The binder covers a patch of the target where several helices meet loops, a surface that mixes aromatic rings and prolines with charged side chains. The target is an alkylhydroperoxidase AhpD family core domain-containing protein from Pseudomonadota, and the binder is a helical minibinder of 77 residues. Every structure and every shift in binding described here is computed rather than measured.

Target sequence: MFALLDPATTTGQAGDLLAQTQKQLGRTPNLYRAMANSPAALAGYLAFRDQLQHGVLDVRMRERIALLTAQLNHCDYCVAAHVFRGQKIGMSADDLNDTRHGRSTDPRIHAALTFVAAQLNGRGHAEAAARDALFAQGWSEAEAGEIVAHVALNVLSNYFKQLAEPALDFPVPPDLLP

Starting binder: GLSREERLIYEIFRQADKVADNHKDQLEDDEVMDRIMYHMQEVYENVVEPDDGETTEEELEARIEAEMEAFDERLAQ

Here is the predicted structure of the unmutated complex.
């Protein structure tokens, strides 16, 4: 069983990072307690996530990337969490269901989701057709780079969820998943 | 059908949905959304995970509602 560090007794850099999250969020998330076994991993993850939320992708596109990445990584808890988050930022049930299948009725978004799937299925060796279609739909190089970065961010958190098997932090009843 | 645990988890999501709706203009802020999601974990750990079947499901649902309402008040501040 992978250890979840106790914020009350953990010292050093790991302890400082966990205390910071407690102050910021009102709780020390179990995911961060797992990552804190490597203070470098937790510090890097938090910095990466923080910078990307101020990037060029809007909140719905970021959520679409997160949801599809979780789906393709078979991280059920991550899928459930991102379905809930997507609903609360205004994504319709049809949009969420389409996103989970790598689809969108908006051709620009669809090209981006195809590119996400190509990155994940090809382990970074996305076919040139997916990249070309992305740019043909008007996505910039900055946006493409952030799509790749968000895929990596979500793979990292998805893999820590699987490694740590933490308690059901974000459970979803079966009837909420299309 | 759903298990007793699944019904209690469903209640946590139902109450979290109400909290999120009360703050819907702030939900694009990752910190606000994170606080909601991570409080759901706390309620799960305090109410659902320790359940041994001796407390009625109705009482546990009332505790879930009370915990989320208290959180909603803190989030509003």
């Amino acid at each position: 069983m992978f250890a979840l560090l106790d914020p009350a007794t953990t010292t050093g850099q790991a302890g400082d990072l966990l205390a910071q999250t407690q102050k910021q969020l009102g709780r020390t998330p179990n995911l961060y307690r797992a990552m804190a076994n490597s203070p470098a991993a937790l510090a890097g993850y938090l910095a990466f996530r923080d910078q990307l939320q101020h990037g060029v992708l809007d909140v719905r596109m970021r959520e679409r990337i997160a949801l599809l990445t979780a789906q393709l990584n078979h991280c059920d808890y991550c899928v459930a969490a991102h379905v809930f988050r997507g609903q609360k930022i205004g994504m319709s049930a049809d949009d969420l269901n389409d996103t989970r299948h790598g689809r969108s009725t908006d051709p620009r978004i669809h090209a981006a989701l195809t590119f996400v799937a190509a990155q994940l299925n090809g382990r970074g060796h996305a076919e040139a057709a997916a990249r070309d279609a992305l740019f043909a739909q008007g996505w910039s190089e900055a946006e493409a780079g952030e799509i790749v970065a968000h895929v990596a961010l979500n793979v990292l958190s998805n893999y820590f969820k699987q490694l740590a098997e933490p308690a059901l932090d974000f459970p979803v009843p079966p009837d909420l998943l299309p | 059908g759903l298990s007793r645990e699944e019904r209690l988890i469903y209640e946590i999501f139902r109450q979290a949905d109400k909290v999120a709706d009360n703050h819907k203009d702030q939900l694009e802020d990752d910190e606000v959304m994170d606080r909601i999601m991570y409080h759901m974990q706390e309620v799960y750990e305090n109410v659902v995970e320790p359940d041994d079947g001796e407390t009625t499901e109705e009482e546990l649902e009332a505790r879930i509602e009370a915990e989320m309402e208290a959180f909603d008040e803190r989030l509003a501040q």

Each trial alters the current lead, the best design so far, and is compared with it.

Q: Binder D21, in the first helix, forms a salt bridge with target K88. What does D21→E do?

A: It ranks about level with the starting design, which remains the current lead. E21 keeps the negative charge but finds no lasting partner, while binder Y10 gains a hydrogen bond to target D175. The bridge may be dispensable, or its loss may be offset elsewhere.

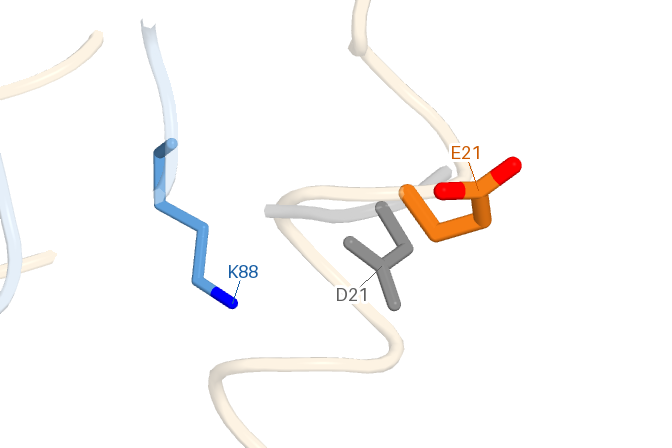
D21→E beside target K88, with the old side chain in gray, the new one in orange and the target in blue. Throughout, dashed lines are the polar contacts of just the one model drawn; the text counts only contacts that most of the models share.

Q: In the binder's second helix, D30 touches target Q53 and pairs with R85, Y38 lies against target L25 and P29, and Q41 meets target R27 and D169. How does D30→N + Y38→L + Q41→N fare?

A: It ranks far higher and becomes the current lead, carrying all three changes forward. N30 touches target R49 and hydrogen bonds to Q53 and R85. L38 keeps the tyrosine's partners and adds target R27 and D169. N41 hydrogen bonds to the backbone of target L168 and rests against D169, F170 and P171. Smaller side chains at 38 and 41 may let the helix settle against the target's loops, but this trial cannot divide the credit.

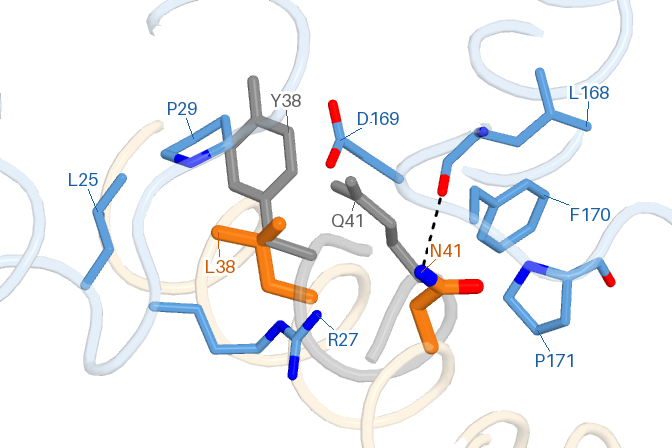
Q41→N and Y38→L among target L25, R27, P29 and L168 through P171.

Q: Binder R35 leans on target L25 from the second helix. What follows from R35→F?

A: The change is expected to hurt badly and is dropped. The variant cannot be placed reliably on the target, so no new contacts explain the result. A neighboring leucine is apparently not reason enough to trade a flexible, charged side chain for a hydrophobic ring.

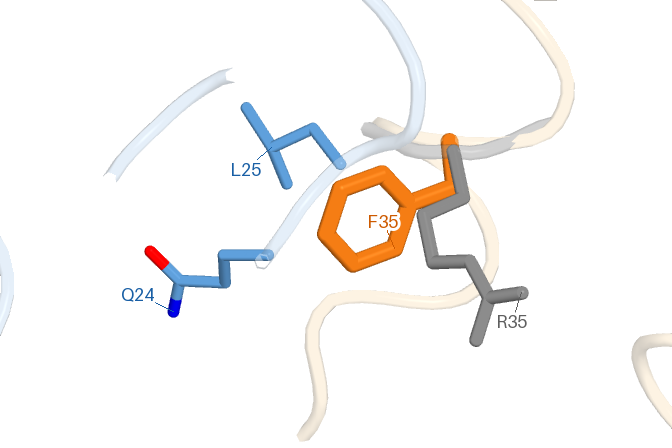
R35→F near target Q24 and L25, with the variant laid onto the earlier design's pose.

Q: Binder F13, in the first helix, sits among target F84, F170, P171 and P173. What about F13→H?

A: This is expected to be a stronger binder, and it takes over as the current lead. H13 still touches target F84, F170 and P173, and now hydrogen bonds to the backbone of P171. Histidine probably suits the site because it offers a flat ring for packing along with a nitrogen that can donate to a backbone carbonyl.

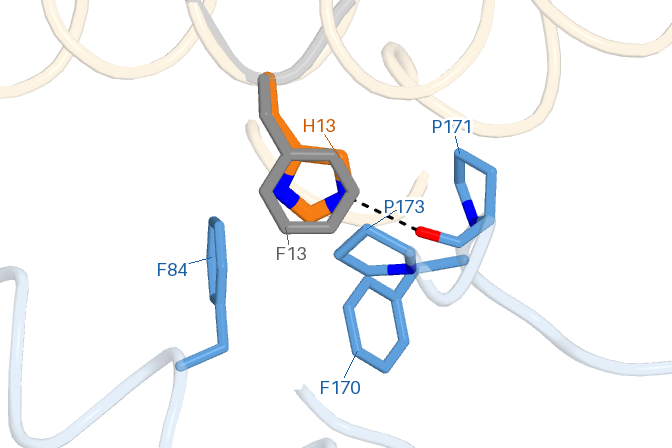
F13→H with target F84, F170, P171 and P173.

Q: Binder N41 hydrogen bonds to the backbone of target L168 and touches D169, F170 and P171. What happens when N41→Q restores the starting residue?

A: The ranking hardly moves, and N41 stays. Q41 touches the same stretch of loop without the hydrogen bond, which suggests that this bond is not what sets the current lead apart.

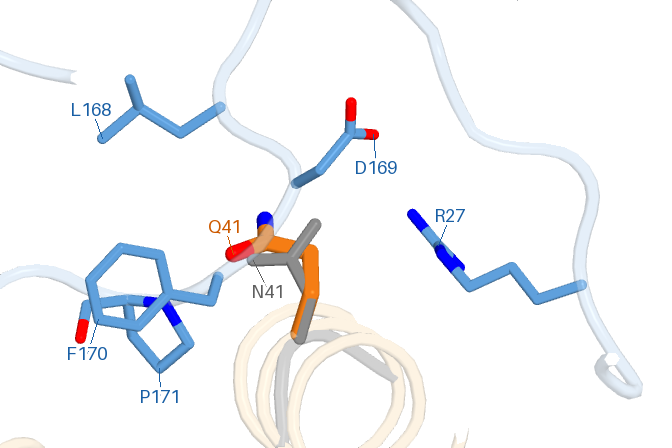
N41→Q with target R27 and L168 through P171.

Q: Binder N30 touches target R49 and hydrogen bonds to Q53 and R85. Where does N30→Y rank?

A: It ranks alongside the current lead and is not adopted. Y30 stays against target R49 and Q53, keeps the backbone hydrogen bond with Q53, and bonds to R62 in place of R85. The site seems to offer both room and alternative polar partners.

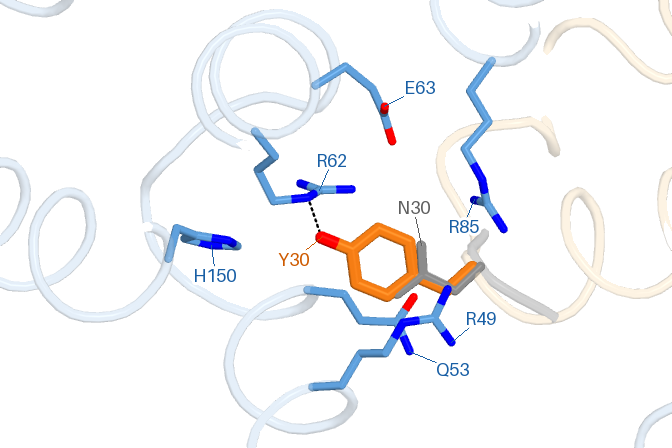
N30→Y among target R49, Q53, R62 and R85.

Q: Binder E28, in the loop between the first two helices, rests on target V59. What is the effect of E28→W?

A: It is expected to make little difference, so E28 remains. W28 keeps target V59 and adds contact with H54 and a backbone hydrogen bond with R62. Extra contact from this loop apparently counts for little.

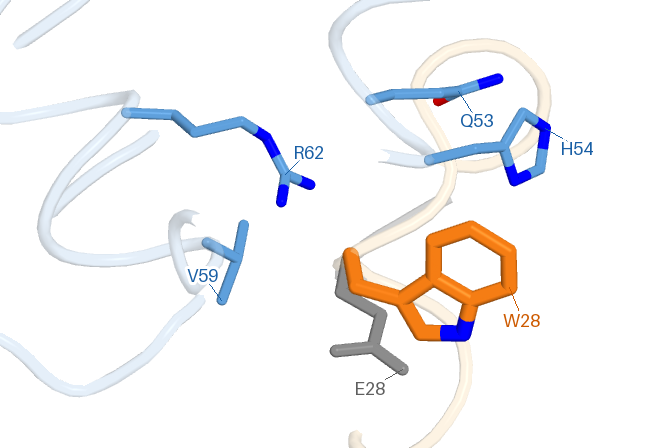
E28→W near target Q53, H54, V59 and R62.

Q: Binder L27 lies against target K88 at the end of the first helix. How does L27→S compare?

A: It ranks lower, and leucine is retained. S27 only grazes target K88 and I89, and binder N30 loses its hydrogen bond to target R85. Lysine has a long hydrocarbon stem beneath its charge, and serine is probably too small and polar to cover it as leucine does.

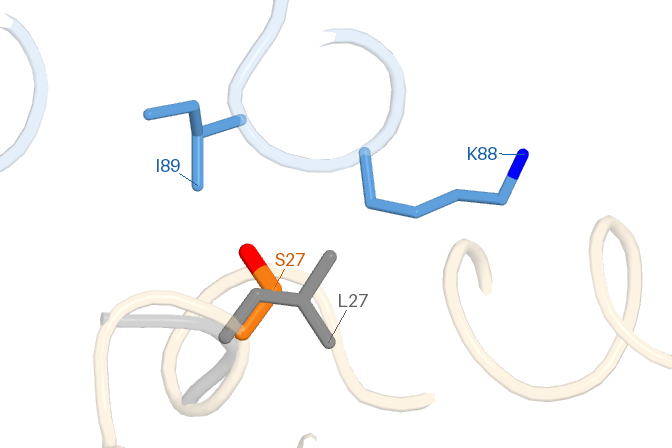
L27→S beside target K88 and I89.

Q: Binder E6 touches target P174, binder M33 meets target R85 and K88, and binder L38 sits among target L25, R27, P29 and D169. What comes of E6→R + M33→Q + L38→F?

A: The variant is expected to be a much weaker binder and is set aside. R6 and F38 keep their predecessors' partners, while Q33 holds target R85 but loses K88. Poorer hydrophobic cover of that lysine or crowding by the ring at 38 could be responsible, though neither is tested alone.

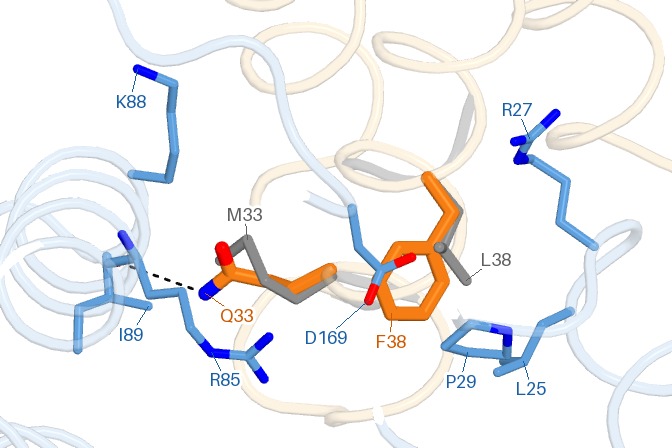
L38→F and M33→Q with target L25, R27, P29, R85, K88 and D169.

Q: Binder N30 offers a neutral amide to target R49, Q53 and R85. What does bringing back the charge with N30→D do?

A: The two designs rank about the same, and the current lead stands. D30 keeps target R49 and Q53 and forms a salt bridge with R85, seemingly an even trade for the side chain's hydrogen bonds. Since undoing either N30 or N41 costs little, Y38→L is the likeliest source of their shared gain, although only by elimination.

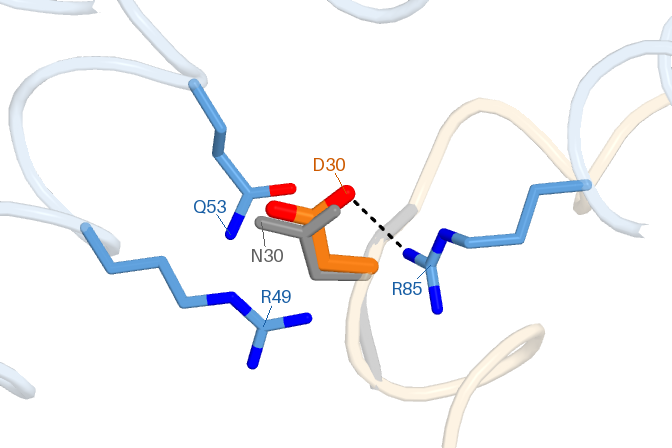
N30→D with target R49, Q53 and R85.

Q: Binder E6 touches target P174, binder loop residue D29 brushes target Q53, and binder M37 nestles among target A81, F84, R85 and F170. How does E6→I + D29→Y + M37→F turn out?

A: It ranks far lower, and none of it is kept. I6 stays on target P174, Y29 skims target K88, and F37 reaches target Y77 and A80 while losing R85. Binder H13 and L27 also lose target F84 and K88, respectively. A rigid ring replacing flexible methionine may push its neighbors out of place, but the other changes could contribute.

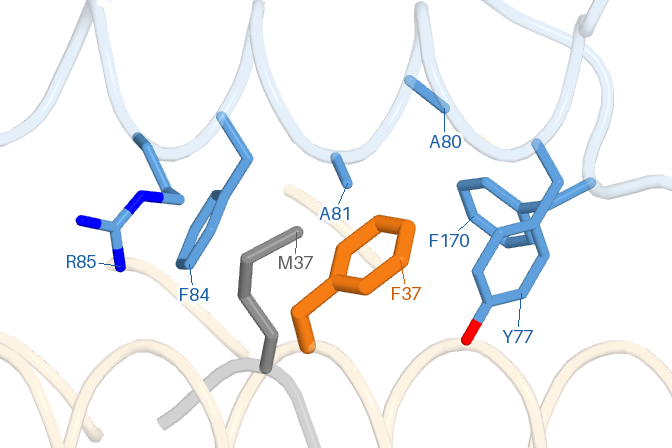
M37→F among target Y77, A80, A81, F84, R85 and F170.

Q: Binder H13 bonds to the backbone of target P171, binder N30 bonds to target Q53 and R85, and binder M37 shares target F84 and F170 with H13. What is predicted for H13→V + N30→D + M37→W?

A: Together they are expected to hurt greatly, leaving the current lead in place. V13 has no stable contact, and D30 touches only target Q53. W37 reaches target A80 and hydrogen bonds to Y77 but gives up R85. Because N30→D alone is about neutral, suspicion falls on the missing ring at 13, the added bulk at 37, or both.

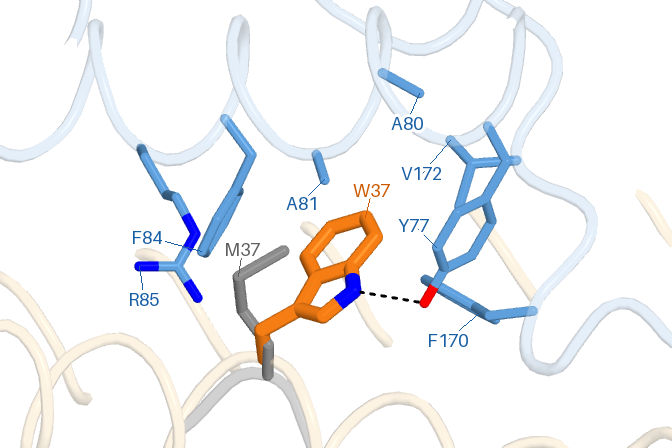
M37→W among target Y77, A80, A81, F84, R85 and F170.

Q: Binder E6 meets target P174, binder I9 covers target P171 and P173, and binder N41 lies along target L168 through P171. What does E6→F + I9→K + N41→W yield?

A: A weaker binder is expected, so the changes are discarded. F6 retains target P174, and W41 retains its loop contacts, including the hydrogen bond. K9 leaves the prolines and only just reaches target V172. Losing that nonpolar packing is a plausible cause, though it is not isolated here.

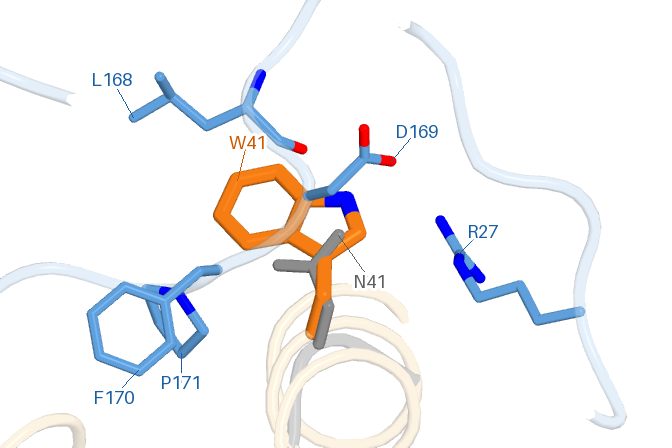
N41→W with target R27 and L168 through P171.

Q: Binder E6 rests on target P174, binder H13 sits against target F84, F170 and P173, and binder N41 bonds to target L168. Where does E6→W + H13→W + N41→M land?

A: It ranks lower and goes no further. W6 keeps target P174, W13 keeps the histidine's contacts and adds target L176, and M41 gains target R27 but loses the L168 bond. Binder Y10 loses target P174 and its bond to the backbone of D175. The larger rings may disturb the fit along this loop, but the contacts single out no one change.

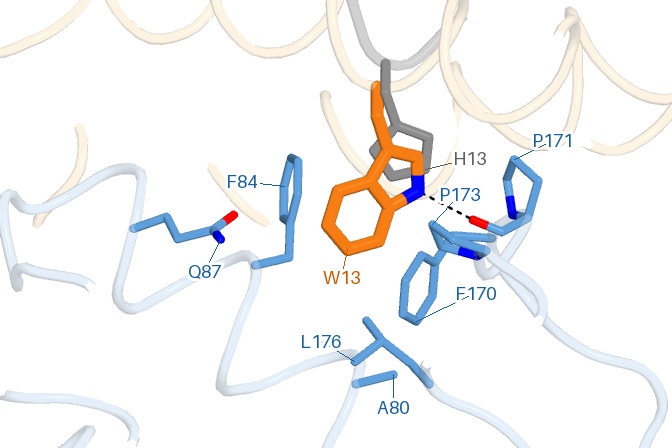
H13→W with target F84, F170, P171, P173 and L176.

Q: Binder M40, in the second helix, spans target F84 and P171. What results from M40→V?

A: Valine is expected to hurt, and methionine stays. V40 touches target F170 and P171 but not F84, while binder Y10 loses target P173 and its hydrogen bonds to D175. The short, branched side chain probably lacks the reach, and it is also less suited to a helix.

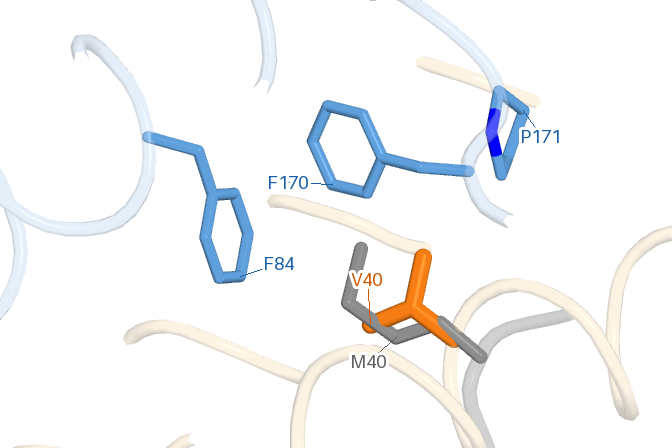
M40→V near target F84, F170 and P171.

Q: Binder I12 contacts target P171 from within the first helix. How does I12→P do?

A: The variant ranks lower and is not carried forward. P12 makes no persistent contact with the target. Proline also lacks the backbone NH that a helix uses for hydrogen bonding, so it may distort the segment that presents binder I9 and H13.

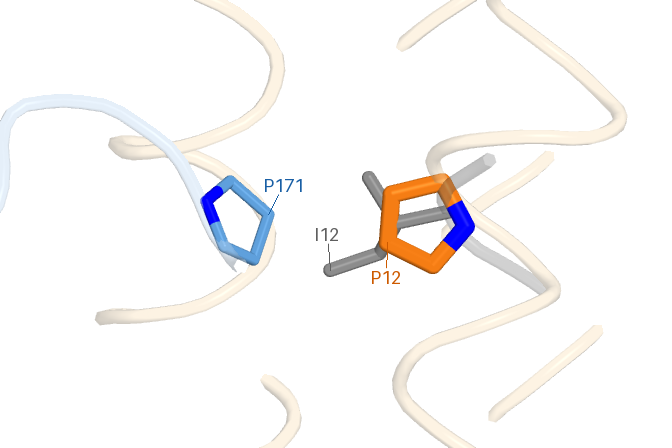
I12→P beside target P171.

The best design overall carries F13→H + D30→N + Y38→L + Q41→N. It ranks far higher than the start, and its interface is predicted with confidence.

Final binder: GLSREERLIYEIHRQADKVADNHKDQLEDNEVMDRIMLHMNEVYENVVEPDDGETTEEELEARIEAEMEAFDERLAQ

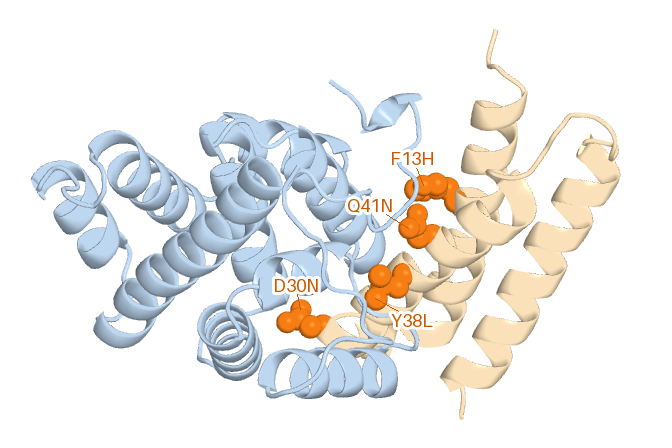
The whole final complex, with the target in pale blue, the binder in pale orange and side chains that differ from the start as orange spheres.

The predictions favor a binder that fits closely around target F84 and the loop from L168 to D175. On the binder's first helix, that means histidine at 13 for packing and a backbone hydrogen bond, with nonpolar I9 and I12 on the target's prolines and Y10 reaching target D175. On the second, it means flexible methionines at 37 and 40 and, probably, a compact leucine at 38. Binder L27 and M33 cover target K88, while binder D17, D34 and E45, never varied here, pair with the target's positive charges.

Binder positions 21, 28 and 30 tolerate the single changes tried, and 41 accepts either amide. The predictions disfavor phenylalanine in place of R35, serine at 27, valine at 40 and proline at 12. They also caution against aromatic rings at 37, although that evidence comes only from combined changes.